User: The target is a DUF1540 domain-containing protein from Nocardioides.

Target sequence: MTTMQLPIISMCSVDGCSYNHDHDCHAGAITVTDGTSCGTFVSNGAHDAGVAAHGQVGACHRSDCIHNDKLECRAASVNIGAGDDPADCLTFATA

Starting minibinder sequence: SEKALKEYAEELKNMTSAQRTDLPDHLFKIGLASPKEANYLAFIFINANSEKDIIELIKEIGVSPEEIAKLMKKAFESEEYKKVIKEVDKLLQ

Predicted starting complex, target first:
């Protein structure tokens, strides 16, 4: 159906996010901000089944990440968890 | 409507994954879409490259085509569409 090759969120430890279910992300797609945080995070306590079995990183605005290619993440998969922000991209790396 | 879906599918074909993701996110951030609505839209946008794809994805989600068409109208017929496209293009420079 789709031809985009985007990494899935293989683990998200942000238990308060509505799209988190058993440390899987079920959002359709996420945006990683230029501060390396998940911009799609929603913290209202209710867990939605979501629409995707495995959420994907659709956009990344952290252009100095070695995985970033024209705002697309080229990592095999991405982990989200607590860092400087509650919902950070833990896969972020610089050269 | 079917005519609108064909037009939206053509717009999607010309969008990068970043543009397809940022547009629903932007609608959520400014209050034009709920978190759930933005989530549906992002799922469709990332995975669709034709009207057929849009229809198949709507069936997979299990929501009404009218609800999705309303959301897509908000996305493509607002000033926000042009703003998001321009912002992403700047970042690609």
């Amino acid at each position: 159906m789709t031809t985009m090759q985007l990494p899935i969120i293989s683990m998200c430890s942000v238990d308060g996010c509505s799209y988190n279910h058993d440390h899987d992300c079920h959002a359709g797609a996420i945006t990683v901000t230029d501060g390396t945080s998940c911009g799609t995070f929603v913290s209202n306590g209710a867990h939605d089944a979501g629409v995707a079995a495995h959420g994907q990183v659709g956009a990344c605005h952290r252009s100095d990440c070695i995985h970033n290619d024209k705002l697309e993440c080229r990592a095999a998969s991405v982990n989200i968890g607590a860092g400087d922000d509650p919902a950070d991209c833990l896969t972020f790396a610089t050269a | 409507s079917e005519k609108a879906l064909k037009e939206y599918a053509e717009e999607l074909k010309n969008m990068t994954s970043a543009q397809r993701t940022d547009l629903p996110d932007h609608l959520f951030k400014i209050g034009l879409a709920s978190p759930k609505e933005a989530n549906y839209l992002a799922f469709i946008f990332i995975n669709a490259n034709s009207e057929k794809d849009i229809i198949e994805l709507i069936k997979e989600i299990g929501v009404s085509p009218e609800e999705i068409a309303k959301l897509m109208k908000k996305a493509f017929e607002s000033e926000e569409y042009k703003k998001v496209i321009k912002e992403v293009d700047k970042l690609l420079q």

All structures and binding effects here are computed, not measured. What does the binder mutation T21L do?

Advisor: T21L is predicted to weaken binding. In the binder's helix 2, T21 sits against target A29, T31, G58 and A59 and hydrogen-bonds to the G58 backbone. Leucine loses that bond and trades target A29 and T31 for M4, L71 and E72. Nearby binder residues S17 and D22 also lose hydrogen bonds, suggesting that leucine is too bulky here.

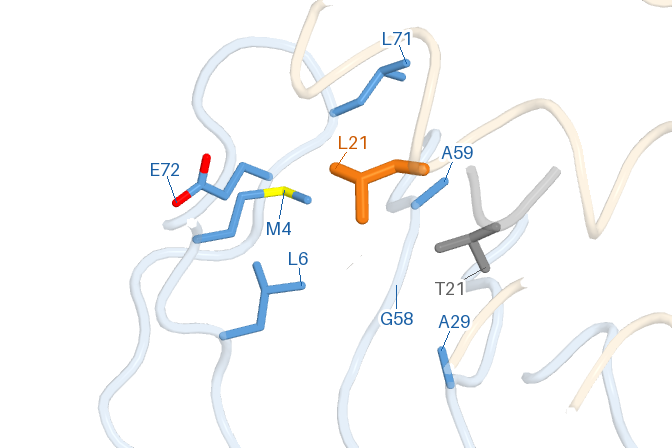
T21L, with the old side chain in gray, the new one in orange and target residues including A29, G58 and L71 in blue. The close-ups each come from a single predicted structure, whose polar contacts are dashed; the text goes by what most predictions agree on, which may be fewer bonds.

User: What about F43E?

Advisor: F43E leaves computed binding about the same, so the starting design stays. The phenylalanine in helix 3 touches target G28, V51 and A52, whereas glutamate keeps only A52. Binder N39 gains a hydrogen bond to the target's A49 backbone while S17 loses one to target E72, so gains and losses may cancel.

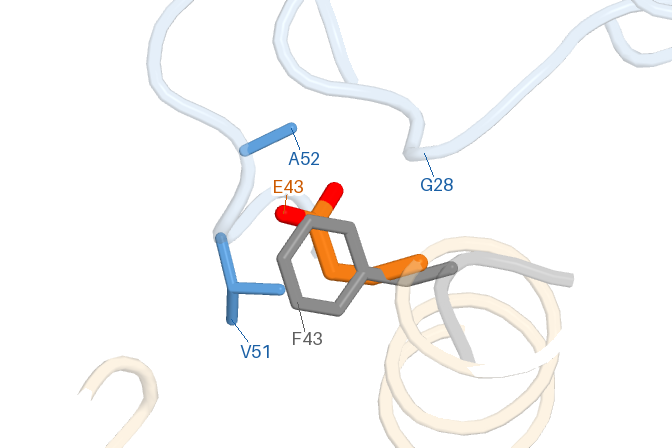
F43E beside target G28, V51 and A52.

User: How does L57A fare?

Advisor: L57A ranks level with the running best and is not kept. Shortening this helix 4 side chain removes its contact with target M1, and binder D53 lets go of M1 too. Those contacts seem to contribute little in this design.

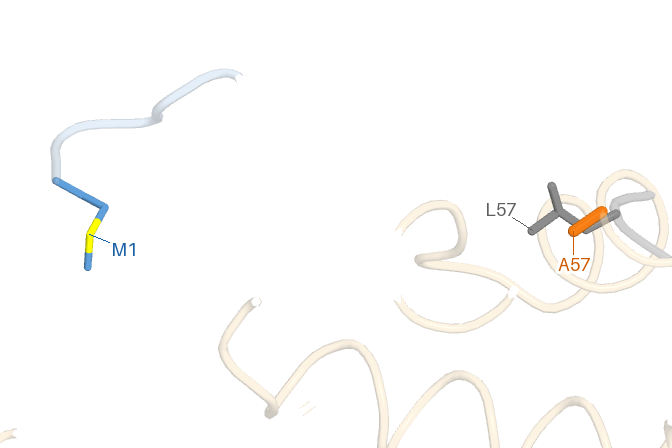
L57A near target M1.

User: And R20W together with L91F?

Advisor: This mutant underperforms in silico. Binder R20 rests against target M4, but tryptophan finds no steady partner, and other binder contacts with M1 and M4 disappear. F91 touches target L71 just as leucine does. The losses point toward R20W, though the pair cannot separate the two effects.

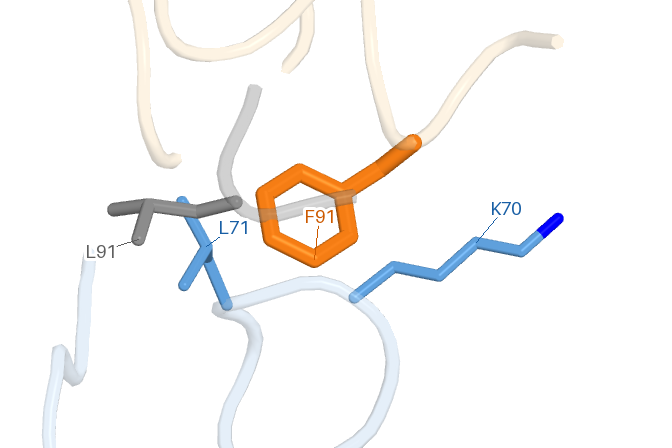
L91F near target K70 and L71, with the old binder laid onto the new pose.

User: What happens with K36Y?

Advisor: K36Y is expected to leave affinity essentially unchanged and is set aside. The lysine in helix 3 only grazes target Y19 and D48. Tyrosine hydrogen-bonds to target N44 and leans on A49, while binder I46 gains target Q56 and binder L57 loses M1. New contacts alone do not guarantee a better prediction.

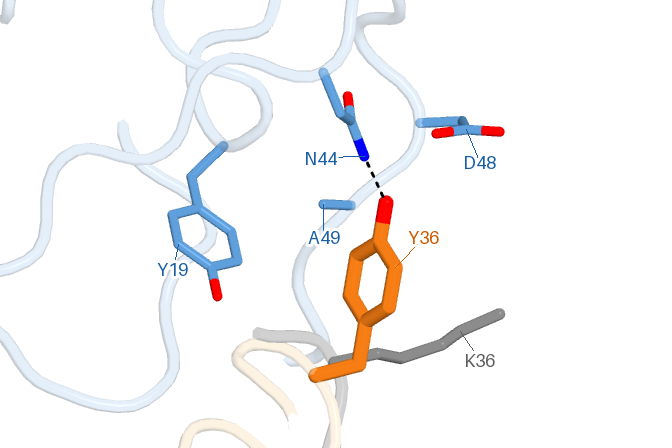
K36Y among target Y19, N44, D48 and A49.

User: How about F43V?

Advisor: F43V is predicted to bind more tightly and becomes the running best. Valine keeps only target A52 from the ring's contacts, but binder N39 gains hydrogen bonds to the target backbone at H26 and A49, and binder K36 reaches V51. A compact, nonpolar side chain may let helix 3 settle against these loops. Glutamate also removes the ring, but perhaps its length or charge cancels the benefit.

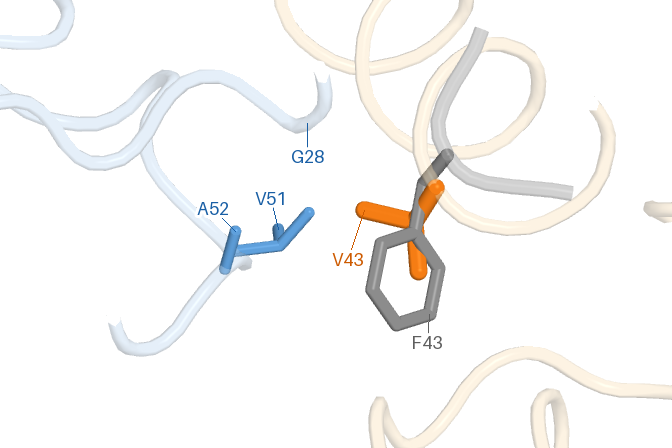
F43V beside target G28, V51 and A52.

User: What do D25Y, L91E and L92A do on top of that?

Advisor: Computed binding goes up, and all three are carried forward. Binder D25 barely reaches target G39 and T40, whereas tyrosine lies against T31 and G39. In helix 6, E91 keeps leucine's contacts with target H61 and L71 and adds a hydrogen bond to H61, a natural partner for a carboxylate. A92 still touches target K70 and L71. Elsewhere, binder K36 gains a bond to the target's D48 backbone, while binder K29 loses its bond to G39. No single mutation can take the credit.

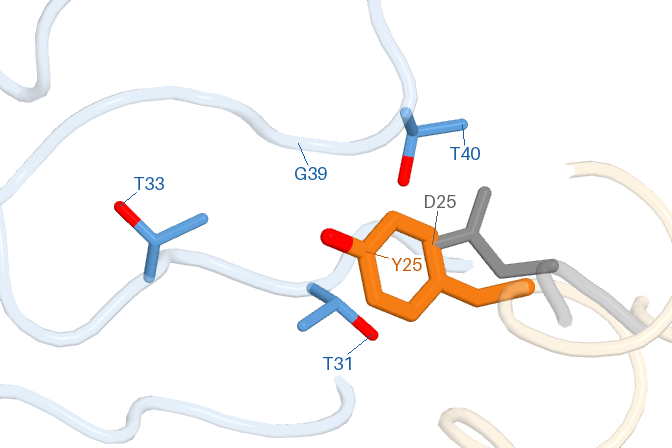
D25Y with target T31, T33, G39 and T40.

User: What is the effect of K36M with I46L?

Advisor: The pair ranks lower than the running best. Methionine lacks lysine's amino group and loses the bond to the target's D48 backbone. Leucine at 46 keeps target L6 but gives up A29, and binder S17 and A18 lose their bonds to target G58. Either mutation could be unsettling the fit.

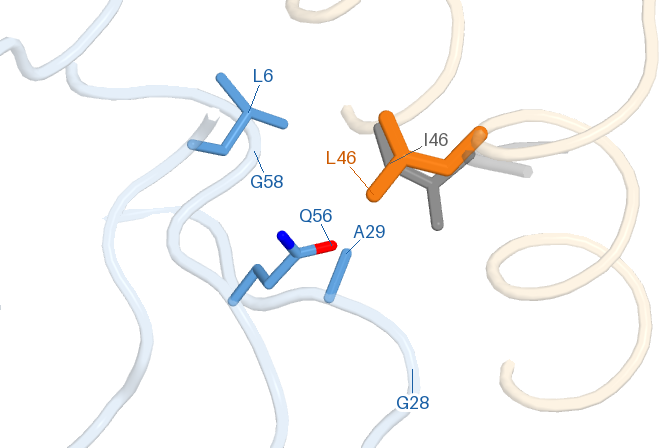
I46L near target L6, A29 and G58.

User: And the combination T21L, D22A and Y25E?

Advisor: It is expected to reduce affinity. L21 loses target T31 and A59, and alanine removes D22's hydrogen bonds to target T31 and H61. E25 bonds to T31 but gives up tyrosine's contact with target G39. The backbone bond between binder A18 and target G58 also goes, so helix 2 appears less well anchored.

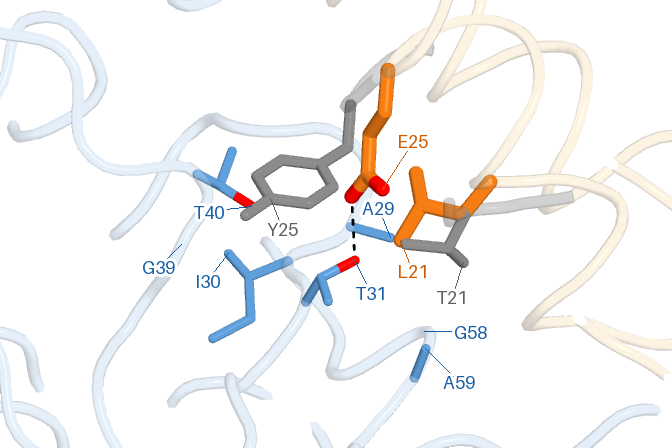
T21L and Y25E with target A29, T31, G39 and G58.

User: How does D22E with K36G compare?

Advisor: Computed binding goes down. E22 still bonds to target H61 but merely touches T31, perhaps because it is too long to bond to both. Glycine drops K36's bond to target D48 and its contact with V51. Binder Y25 shifts to bond with the target backbone at G28 and A29, while binder T21 loses T31 and A59. The cost could come from either mutation.

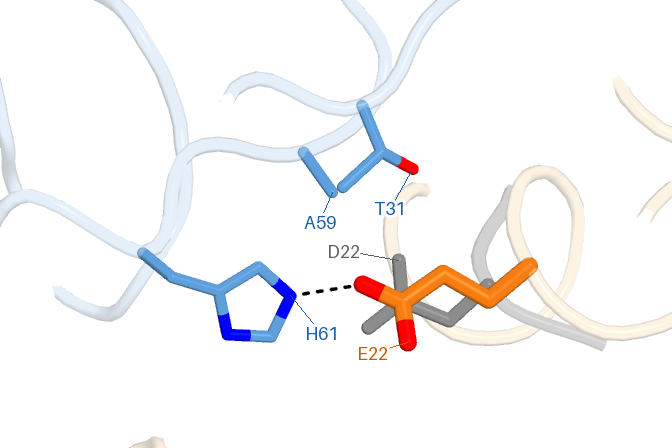
D22E beside target T31, A59 and H61.

User: What about M15L and T21S?

Advisor: This mutant is predicted to bind more weakly. Binder position 15, in a loop, has little target contact either way. Serine retains threonine's hydroxyl, yet loses target A29, I30, T31 and A59, keeping only G58. That suggests the threonine methyl fills useful space, although M15L may contribute, and binder K36 also loses target D48 and V51.

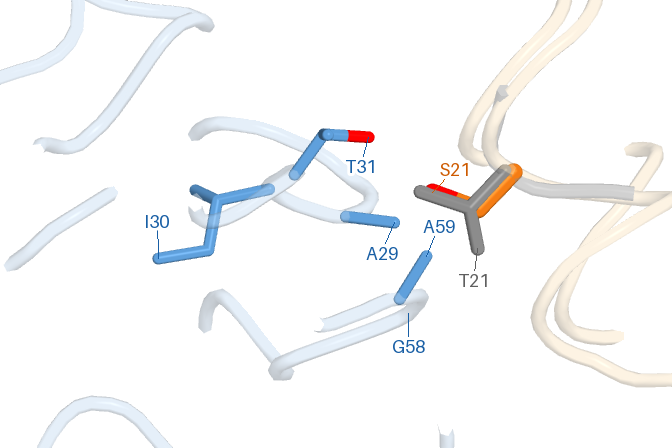
T21S among target A29, I30, T31, G58 and A59.

User: What comes of E7F with N49D?

Advisor: The mutant outperforms the running best in silico and replaces it. Position 7 in helix 1 makes no steady target contact before or after, and loop position 49 touches target T2 as either residue. Binder N47 gains a backbone-to-backbone hydrogen bond with T2, while binder K36 loses V51. The target's N-terminus may be better seated, but the mutated residues' own contacts do not explain the gain.

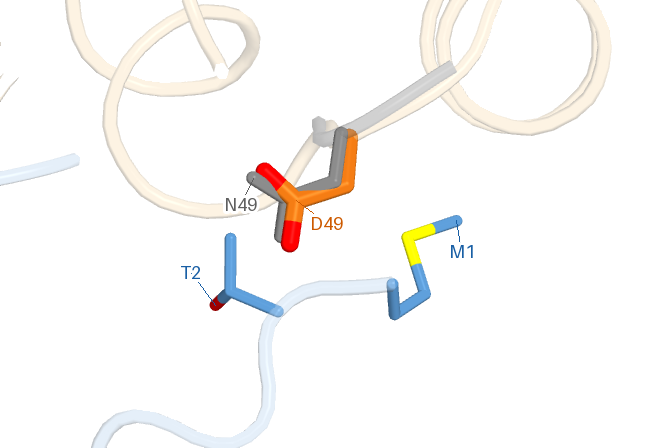
N49D beside target M1 and T2.

User: What does R20L do?

Advisor: R20L ranks lower. The arginine only brushes target T2 and M4, and leucine has no steady contact. However, binder I46 and N47 lose their backbone bonds to T2, and binder S17 loses M4. Arginine may indirectly help position the target's N-terminus, which would also fit the losses in the mutant containing R20W.

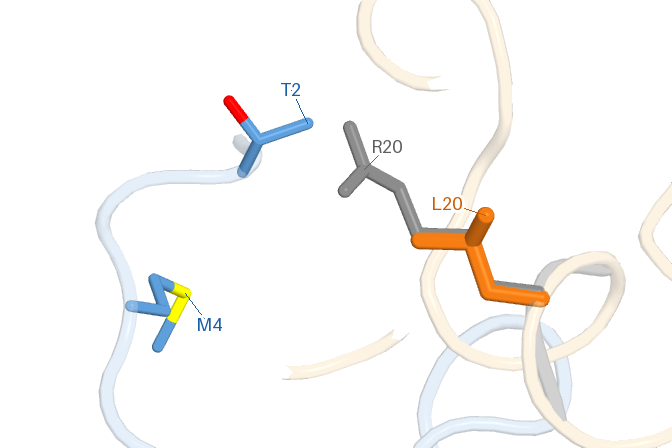
R20L near target T2 and M4.

User: And I46N with D53Y?

Advisor: Computed binding falls sharply. Binder I46 nestles against target M4, L6 and A29 and bonds to T2 through its backbone. Asparagine keeps only L6, and its polar amide is probably a poor match for this nonpolar patch. Tyrosine at 53 loses the aspartate's hold on target M1, including a hydrogen bond, so both mutations plausibly loosen the target's N-terminus.

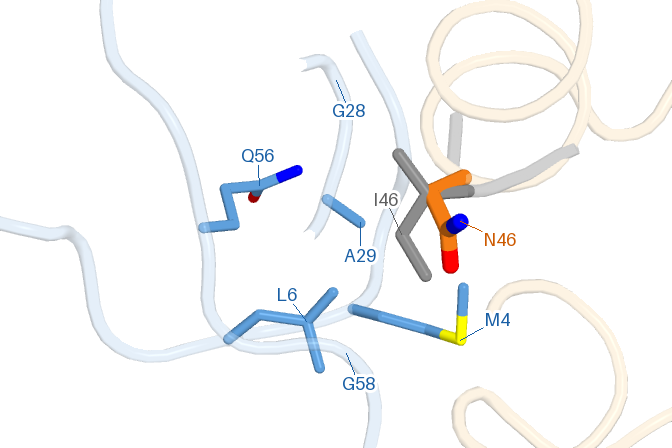
I46N with target M4, L6 and A29.

User: How do T21V, Y25E and V43F fare together?

Advisor: They underperform in silico. Valine resembles threonine in shape but lacks its hydroxyl, and it keeps only target A29 and G58. E25 bonds to target T31 but loses G39. F43 regains the ring's contacts with target G28, V51 and A52, while binder N39 loses its bond to H26, mirroring F43V. Binder D22 also loses its bond to T31, so the cost may be shared.

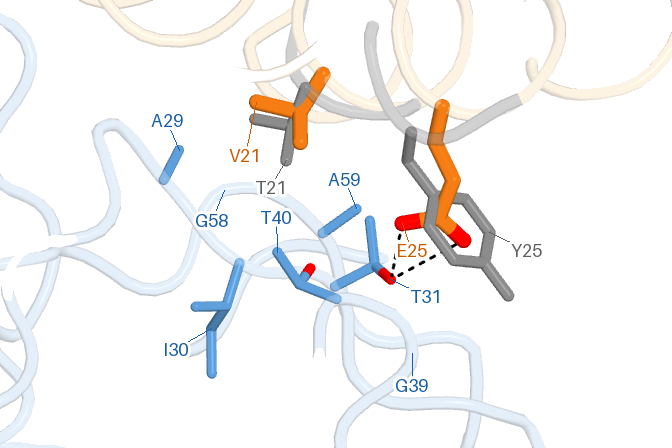
T21V and Y25E with target A29, T31, G39 and G58.

User: What about D22K alone?

Advisor: D22K is predicted to bind far more weakly. Aspartate bridges target T31 and H61 with hydrogen bonds. Lysine still bonds to H61 and touches A59, but the T31 bond is gone, and binder T21 loses T31 as well. Together with the mutants containing D22A and D22E, this suggests that the site favors a short, acidic side chain able to accept bonds from both partners.

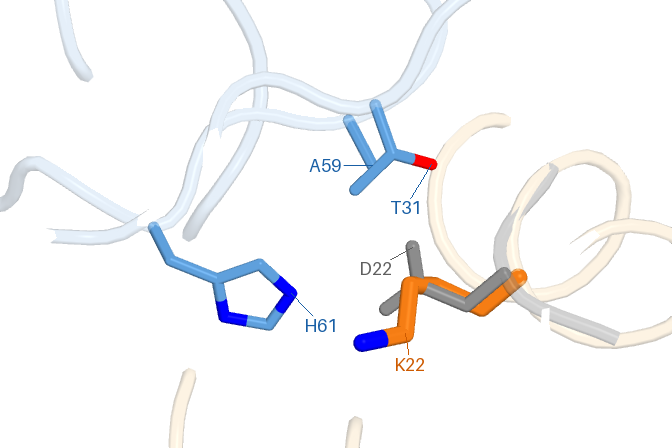
D22K beside target T31, A59 and H61.

User: What is the result for N47L?

Advisor: N47L is expected to reduce affinity greatly. The backbone bond from binder N47 to target T2 disappears, and leucine only skims target Q56. Binder I46 and D49 lose T2 too, and S17 loses target M4. Because N47 bonds through its backbone, the side chain's role is presumably indirect, perhaps shaping the end of helix 3.

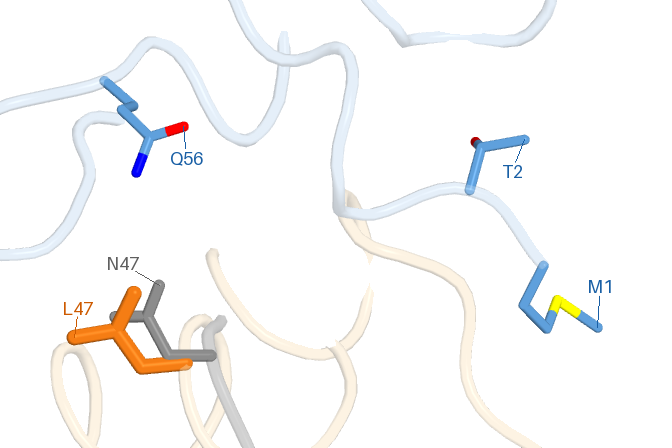
N47L near target M1, T2 and Q56.

User: And L57K with E91N?

Advisor: This mutant ranks far lower. K57 loses target M1, and the shorter, neutral N91 keeps target L71 but no longer reaches H61. The backbone bonds from binder I46 and N47 to target T2 also vanish. Since L57A loses M1 without a penalty in the starting design, the H61 and T2 losses or the new positive charge are likelier causes, though none is isolated.

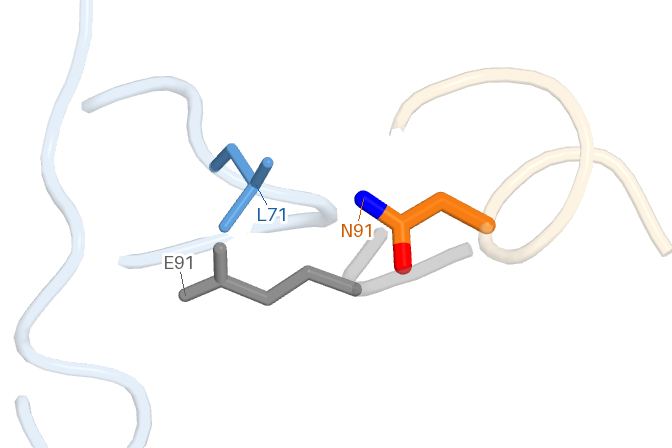
E91N beside target L71, with the old binder laid onto the new pose.

User: Which design is best overall?

Advisor: It is the mutant carrying E7F, D25Y, F43V, N49D, L91E and L92A. It is predicted to bind far more tightly than the starting design, and its interface is modelled with confidence.

Final sequence: SEKALKFYAEELKNMTSAQRTDLPYHLFKIGLASPKEANYLAVIFINADSEKDIIELIKEIGVSPEEIAKLMKKAFESEEYKKVIKEVDKEAQ

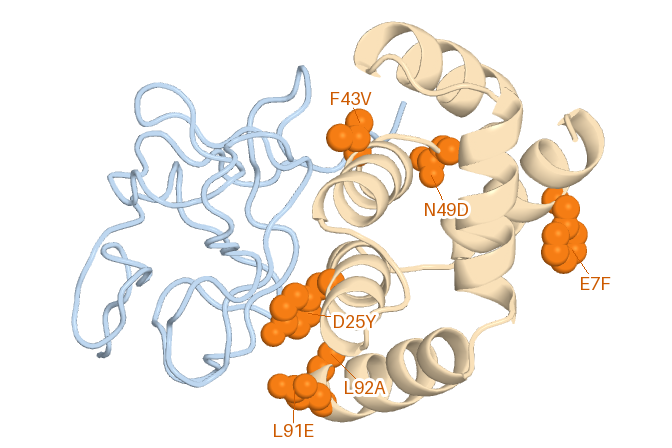
The final complex, with the target in pale blue, the binder in pale orange and side chains that differ from the start as orange spheres.

User: What does this target want from a binder?

Advisor: The predictions favor a close fit between helix 2 and the target's loops. Binder S17 and A18 bond to the G58 backbone, a small, branched T21 fits among target A29 to T31, G58 and A59, and a short, acidic D22 bridges target T31 and H61. Every mutant that replaces T21 or D22 ranks lower, even with similar side chains. An aromatic Y25, an acidic E91 facing target H61 and a small A92 are favored as a group.

In helix 3, the predictions prefer compact valine to phenylalanine at 43, alongside a polar N39 that bonds to the target backbone and a nonpolar I46 against target M4, L6 and A29. They also favor keeping binder R20 and N47, since leucine at either position costs the backbone bonds to target T2. The changes to avoid are extra bulk at 21, positive charge at 22, probably a polar residue at 46, and mutations that release target T2.